# Designing a minibinder against Hungatella TnpV

The target is the TnpV protein from Hungatella: MSKEALMPLEYTQGEDGMLYPNLSISREKQYDQIPAGKYGKIWKEFMMDHHPERVTDLIMRGEINRMITKVDEEAEERKEQLIQKLLENQPMPVKGDMMNRAAHMNLLMMTAEEVIIREVVCQMR

The starting binder is: MSAADMTDEEFAAYMAEEGPRFAEFLRELRAAGNLEEFETKPLDKYFSEEERRGFRRMYRYLEANQ

A model of the two together, with the target as the first chain:
């Protein structure tokens, strides 16, 4: 009880013009404005299918959008790292046929995505 | 020779032969959800400016002919 007065609080204005403390926005609401990316959407579907009680808990705590953003960020970072590693083992075709080079990159992107979905995205959090 | 550096006649002949292959590639990218990412990150990082201009020229050509 006594420690609540030491915490800075964010406020929102009600329809009556009064300011009310908004404790949820001070911690988690910033993520409500970040659109879910491809991998965050896949993760949410995975969680709804396999761990619906955990999803309910995250929603009740106001943490679901933070987790979606984390999944998006981790998946994209890991995918870029994996693509770079795959390129070390399977370099771009050297000749100037742009279509062969583009097809090579797409194959590596699809390969990396398959791994990332399994290893990073479709995981319980 | 890069598609970006072709004359309009050379490019039209090139697209008569390579256009269907390119259209199929775009369909594969779109089906995999990679079209936007491929246009930004892989093209910028792993392709020369001439290649990127060629890719965009081919893309616009197919859009104009759909």

Every structure and outcome here is a computed prediction, with no binding experiment behind it.

## Leucine in place of Pro42

What happens with leucine in place of Pro42, in the binder's second helix? Predicted affinity increases, and this candidate becomes the parent sequence, on which further changes are made. Both residues rest against target Met109, while binder Tyr46 gains contact with target Ile83 and loses a backbone hydrogen bond to target Arg101. Leucine may suit both the helix and this greasy surface better.

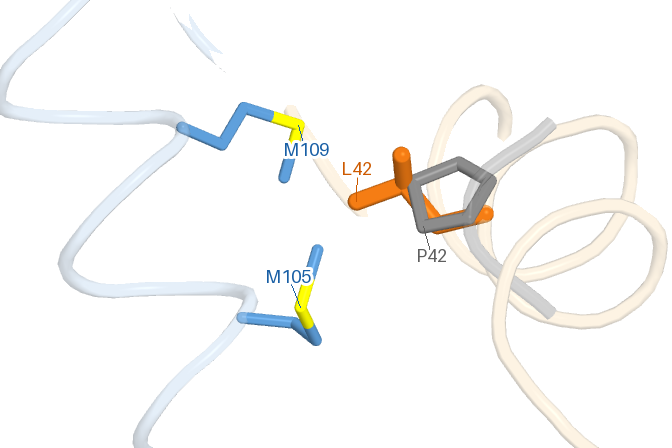
Leucine (orange) in place of Pro42 (gray), with target Met105 and Met109 (blue). Only one of the repeated predictions is pictured each time, with dashes for its possible hydrogen bonds; the text counts only contacts that most of the models share.

## Arginine in place of Glu18

Does arginine in place of Glu18, in the first helix, make a difference? Predicted affinity holds steady, so the parent sequence stays. Glutamate only grazes target Met99, whereas arginine forms a salt bridge with target Asp97. Binder Arg21 comes off Met99, however, which may cancel any benefit.

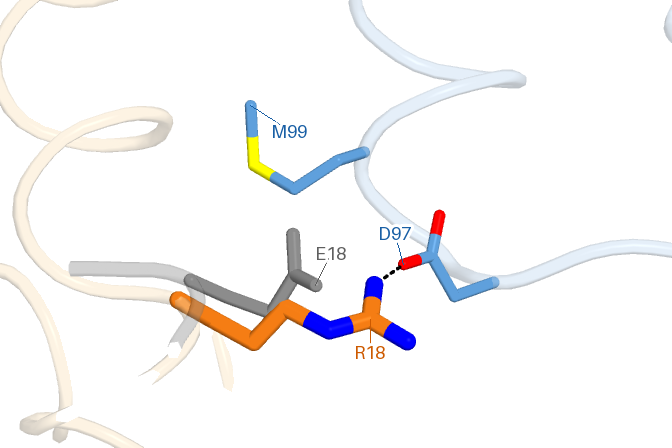
Arginine in place of Glu18, with target Asp97 and Met99.

## Alanine in place of Leu29

What about alanine in place of Leu29, further along that helix? The candidate performs about equally in silico and is set aside. Leucine lies against target Asn106, which alanine scarcely reaches. Hydrophobic contact with this polar residue seems to be worth little.

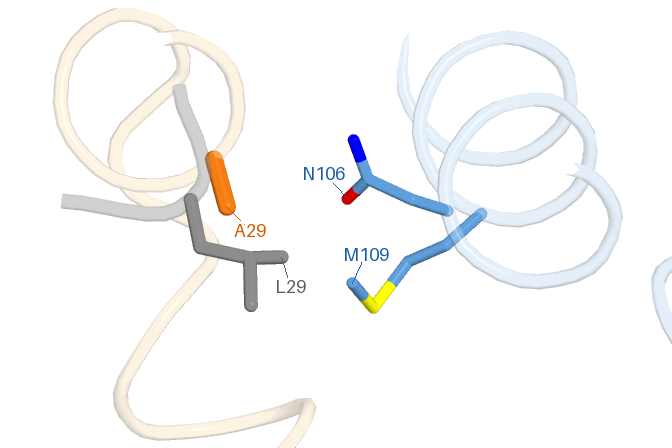
Alanine in place of Leu29, with target Asn106 and Met109.

## Leucine in place of Phe47

How does leucine in place of Phe47 fare, in the loop after the second helix? It is expected to give a weaker binder, so phenylalanine stays. The ring spans target Met92, Arg101, Ala102 and Met105, and leucine loses the methionines. Their flexible, sulfur-bearing side chains fit well against aromatic rings, which probably explains the cost.

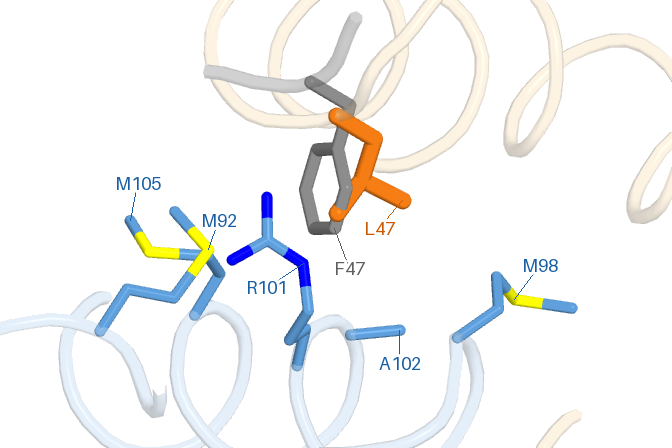
Leucine in place of Phe47, with target Met92, Arg101, Ala102 and Met105.

## Glycine in place of Phe22, arginine in place of Glu51

What follows from glycine in place of Phe22, in the first helix, with arginine in place of Glu51, in the third? Predicted affinity decreases sharply, and both are discarded. Glycine gives up most of the ring's contact with target Met99. Arginine puts a positive charge beside target Arg101, where glutamate makes a salt bridge. Lost packing, repulsion or both could be responsible.

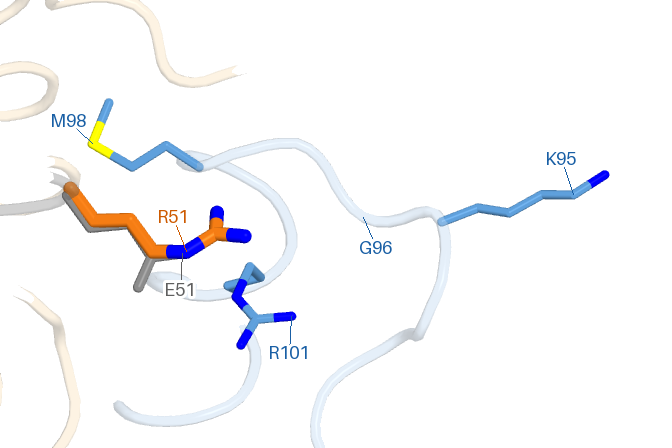
Arginine in place of Glu51, with target Met98 and Arg101.

## Histidine in place of Glu28

Does histidine in place of Glu28, in the first helix, shift the prediction? The candidate is expected to bind about as well and is not kept. Glutamate has no lasting target contact here, and histidine merely brushes target Asn106 and Met110, apparently too lightly to matter.

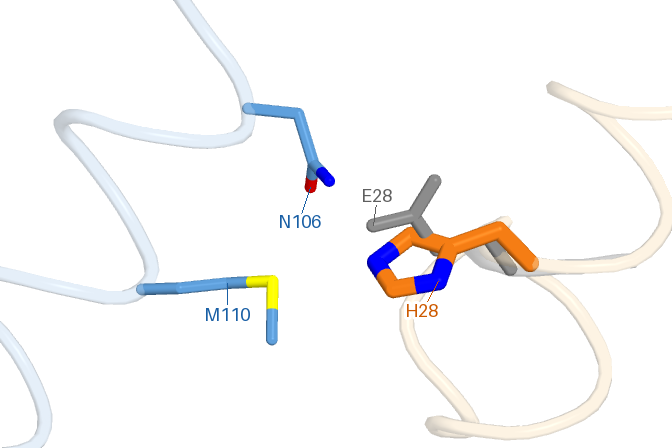
Histidine in place of Glu28, with target Asn106 and Met110.

## Isoleucine in place of Phe25

What does isoleucine in place of Phe25 do, also in the first helix? This candidate outperforms the parent sequence in silico and replaces it. The ring lies on target Ala102, Ala103 and Asn106, whereas isoleucine settles against target Met99. Binder Tyr14 also reaches Met99, and binder Phe38 meets target Met105. The smaller side chain may let its neighbours seat more snugly.

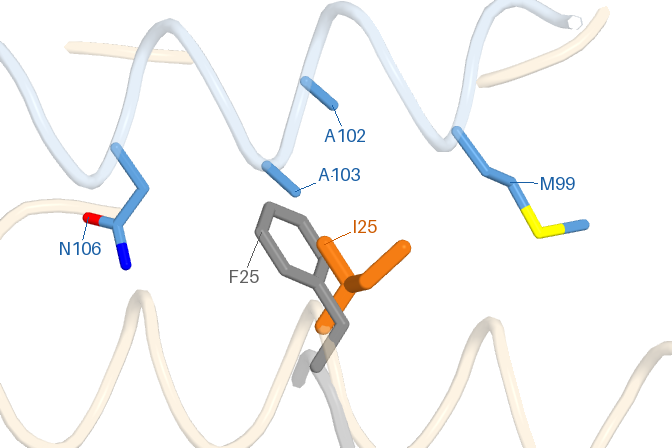
Isoleucine in place of Phe25, with target Met99, Ala102, Ala103 and Asn106.

## Arginine in place of Lys45, aspartate in place of Glu51

What comes of arginine in place of Lys45, in the second helix, together with aspartate in place of Glu51? The result is expected to be a stronger binder, and both changes enter the parent sequence. Position 45 still pairs with target Glu80, and position 51 still pairs with target Arg101 and touches target Met98.

Elsewhere, binder Ala3 reaches Met98, and binder Tyr14 moves from target Met99 to hydrogen bond with target Asp97. Binder Arg21 loses its salt bridge to Asp97, and binder Ile25 leaves Met99. This candidate alone cannot tell us which change deserves the credit.

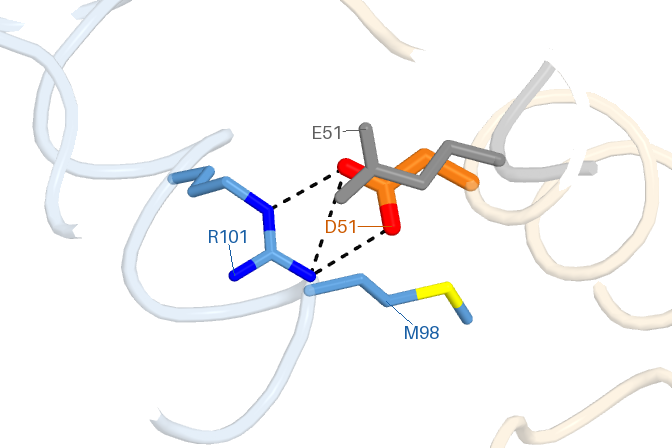
Aspartate in place of Glu51, with target Met98 and Arg101.

## Glutamate in place of Asp51

What if glutamate returns in place of Asp51 while Arg45 stays? Predicted affinity decreases, so aspartate is retained. Either acid touches target Met98 and pairs with target Arg101, but with glutamate, binder Ala3 leaves Met98 and binder Tyr14 leaves target Asp97. This comparison isolates a benefit of aspartate, whose shorter side chain perhaps makes the salt bridge at a more comfortable spacing.

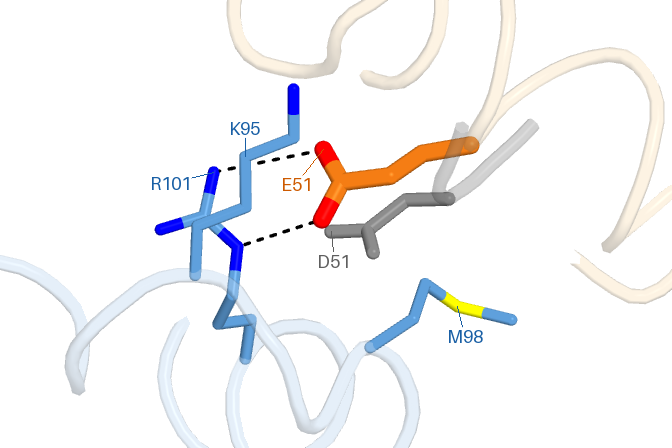
Glutamate in place of Asp51, with target Lys95, Met98 and Arg101.

## Tyrosine in place of Gly33, leucine in place of Asp51

How does the binder respond to tyrosine in place of Gly33, in the loop after the first helix, plus leucine in place of Asp51? It underperforms badly in silico, and neither change is kept. In the parent sequence, glycine skims target Lys38 and aspartate pairs with target Arg101. The candidate cannot be placed reliably on the target, so its contacts are unknown. Leucine cannot form that salt bridge, and tyrosine might strain the loop, but their effects cannot be separated.

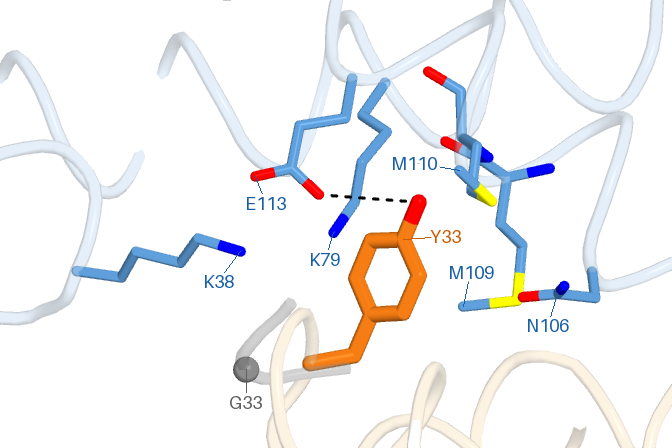
Tyrosine in place of Gly33, with target residues including Lys38 and Met109.

## Leucine in place of Asp44

Does leucine in place of Asp44, in the second helix, matter? Predicted affinity is essentially unchanged, and aspartate stays. Neither residue keeps in touch with the target, so the added hydrophobic surface presumably has nothing there to bury itself against.

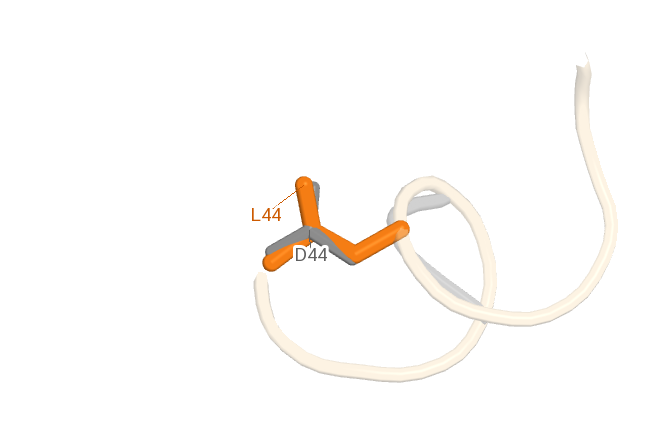
Leucine in place of Asp44, with no target residue near enough to draw.

## Valine in place of Leu62

And valine in place of Leu62, in the third helix? The candidate roughly matches the parent sequence in silico and is not adopted. Neither side chain engages the target. Binder Ala3 and Tyr14 lose the same contacts as with glutamate at position 51, this time without evident cost, so those contacts alone do not explain aspartate's advantage.

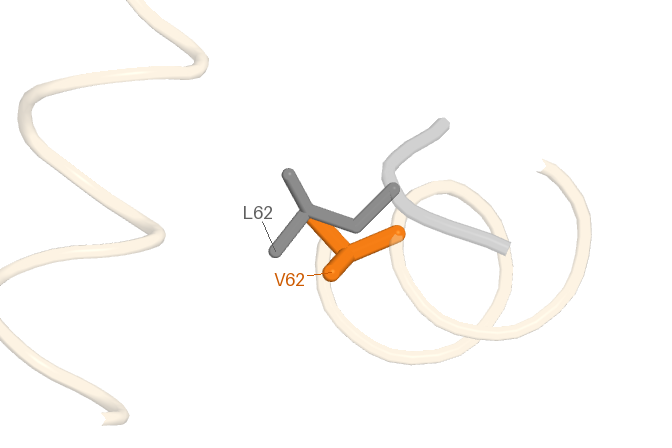
Valine in place of Leu62, with no target residue close enough to show.

## Glutamine in place of Glu28

What is the effect of glutamine in place of Glu28, which removes a charge? Expected binding is much the same, and glutamate remains. In the current parent sequence it hydrogen bonds to target Asn106, and glutamine does likewise. The target's neutral amide needs no charged partner, which may explain the tie.

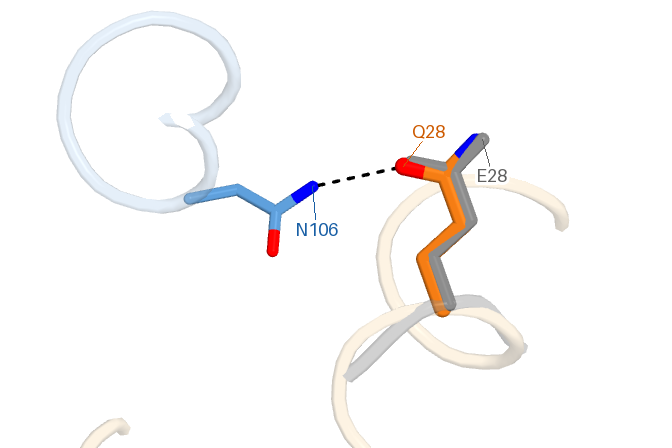
Glutamine in place of Glu28, with target Asn106.

## Proline in place of Met1, arginine in place of Leu42

Where do proline in place of Met1 and arginine in place of Leu42 lead? Predicted affinity hardly moves, so the parent sequence stands. The binder's first residue has no stable target contact either way. Arginine keeps leucine's contacts with target Met105 and Met109, adds target Ile83 and pairs with target Glu80. Its long hydrocarbon stem may stand in for leucine, but the extra contacts bring the pair of changes no clear gain.

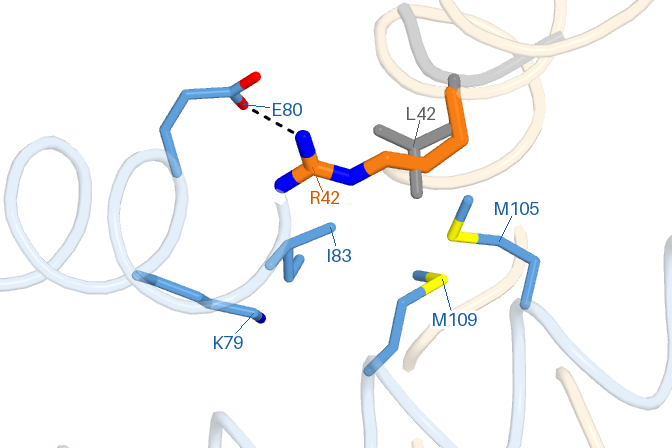
Arginine in place of Leu42, with target Glu80, Ile83, Met105 and Met109.

## Tyrosine in place of Gly33, valine in place of Phe55

What happens when tyrosine in place of Gly33 accompanies valine in place of Phe55, in the third helix? The candidate is expected to be a much weaker binder and is dropped. Glycine lightly touches target Lys38, while tyrosine leans on target Met109. Valine keeps the ring's contact with target Met98 but loses target Ala102, and binder Arg21 loses its hydrogen bond to target Asn100. Both candidates with Tyr33 fare poorly, which casts suspicion on it, though neither tests it alone.

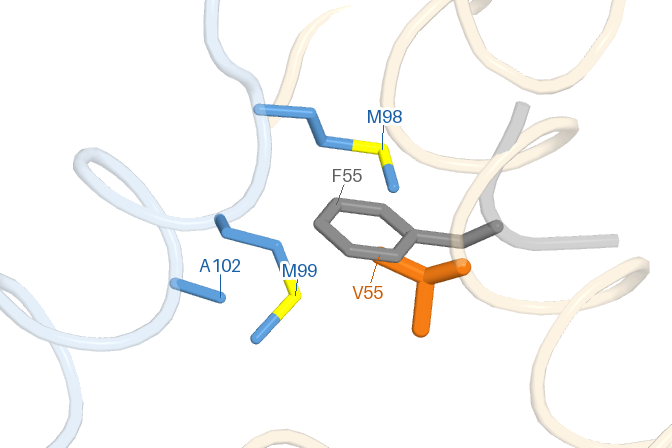
Valine in place of Phe55, with target Met98, Met99 and Ala102.

## Leucine in place of Arg21, glutamate in place of Asp51

What about leucine in place of Arg21, in the first helix, with glutamate in place of Asp51? Predicted affinity decreases steeply, and neither is carried forward. Leucine still touches target Met99 but cannot make arginine's hydrogen bond to target Asn100. Glutamate keeps the salt bridge to target Arg101. Since glutamate alone costs less, losing Arg21 probably adds to the damage.

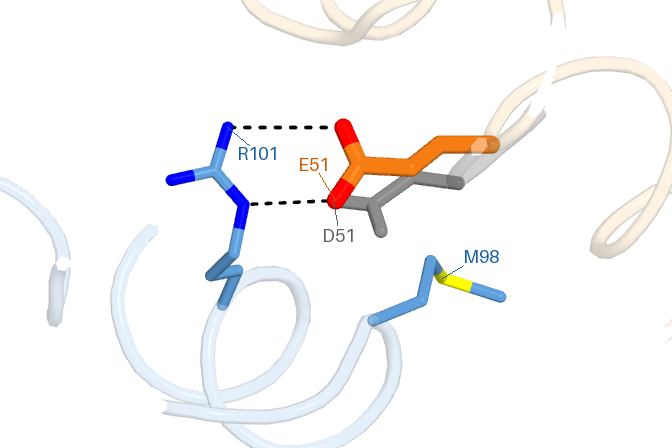
Glutamate in place of Asp51, with target Met98 and Arg101.

## Proline in place of Ser2

Does proline in place of Ser2 alter anything? The candidate is about level in silico, so serine stays. Neither residue holds a contact with the target, and stiffening this end of the chain appears to matter little.

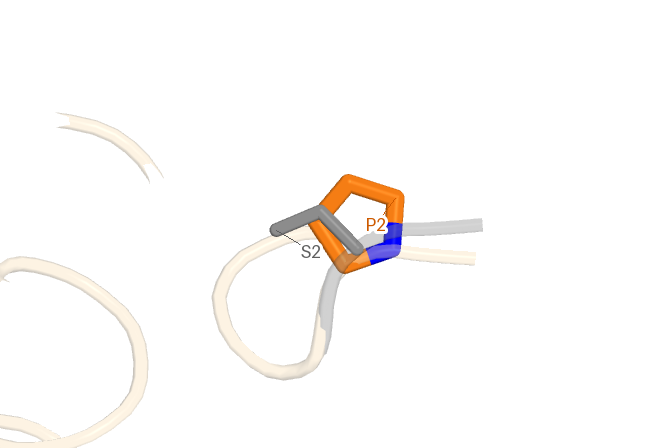
Proline in place of Ser2, with no target residue within drawing range.

## Tyrosine in place of Phe55

How does tyrosine in place of Phe55 compare? It is expected to bind similarly, and phenylalanine is kept. Tyrosine stays on target Met98 and loses target Ala102, while binder Tyr14 and Ile25 pick up target Met99. Valine also loses Ala102, so that loss by itself is unlikely to explain the valine candidate's large drop.

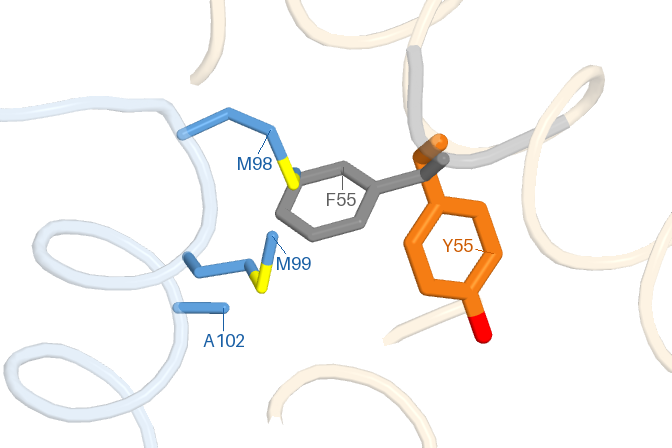
Tyrosine in place of Phe55, with target Met98, Met99 and Ala102.

## Leucine in place of Arg45

What does leucine in place of Arg45 bring? Predicted affinity stays about where it is, and arginine remains. Its salt bridge to target Glu80 disappears, and leucine finds no lasting partner. That bridge seems dispensable, which supports Asp51 as the main source of the gain when Arg45 and Asp51 arrive together.

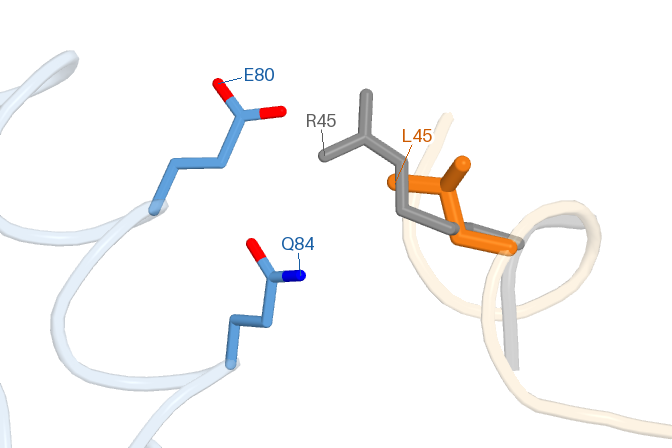
Leucine in place of Arg45, with target Glu80 and Gln84.

## The resulting design

The best design overall is: MSAADMTDEEFAAYMAEEGPRFAEILRELRAAGNLEEFETKLLDRYFSEEDRRGFRRMYRYLEANQ

It carries isoleucine in place of Phe25, leucine in place of Pro42, arginine in place of Lys45 and aspartate in place of Glu51. It far outperforms the starting binder in silico, and its interface is modelled with confidence.

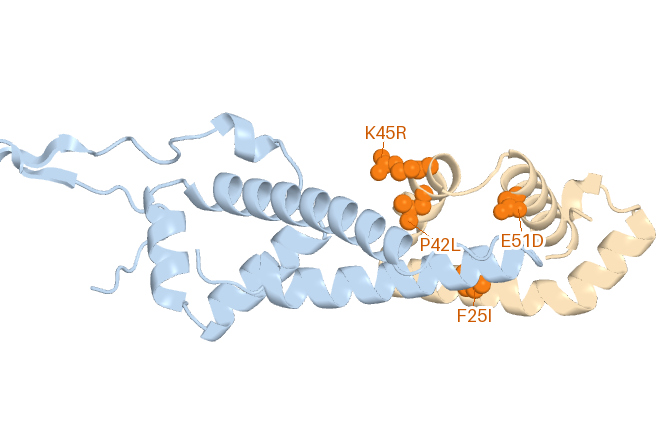
The final complex, with the target in pale blue, the binder in pale orange and the changed side chains as orange spheres.

## What this target wants from a binder

The predictions favor hydrophobic cover for the target's methionine-rich surface. Binder Phe47 reaches target Met92 and Met105, and its ring is preferred to leucine. At binder position 42, leucine is preferred to proline and lies on target Met105 and Met109, where arginine also appears tolerated. Bigger is not always better, since position 25 favors isoleucine over phenylalanine, ending up against target Ala102, Ala103 and Asn106. Rings at binder positions 22 and 55 cover target Met99 and Met98 respectively and seem worth keeping, although their removal is only tested alongside other changes.

Among polar residues, the predictions most clearly favor a short acid at binder position 51, facing target Arg101. Binder Arg21, which hydrogen bonds to target Asn100, probably helps too. Adding a salt bridge from binder position 18 or removing one from position 45 makes little computed difference, as do the changes tried at positions 2, 28, 29, 44 and 62.

The predictions disfavor lengthening Asp51 to glutamate or trimming Phe47 to leucine. On the less certain evidence of paired changes, they also argue against a positive or hydrophobic residue at binder position 51 and against tyrosine in place of the loop's Gly33.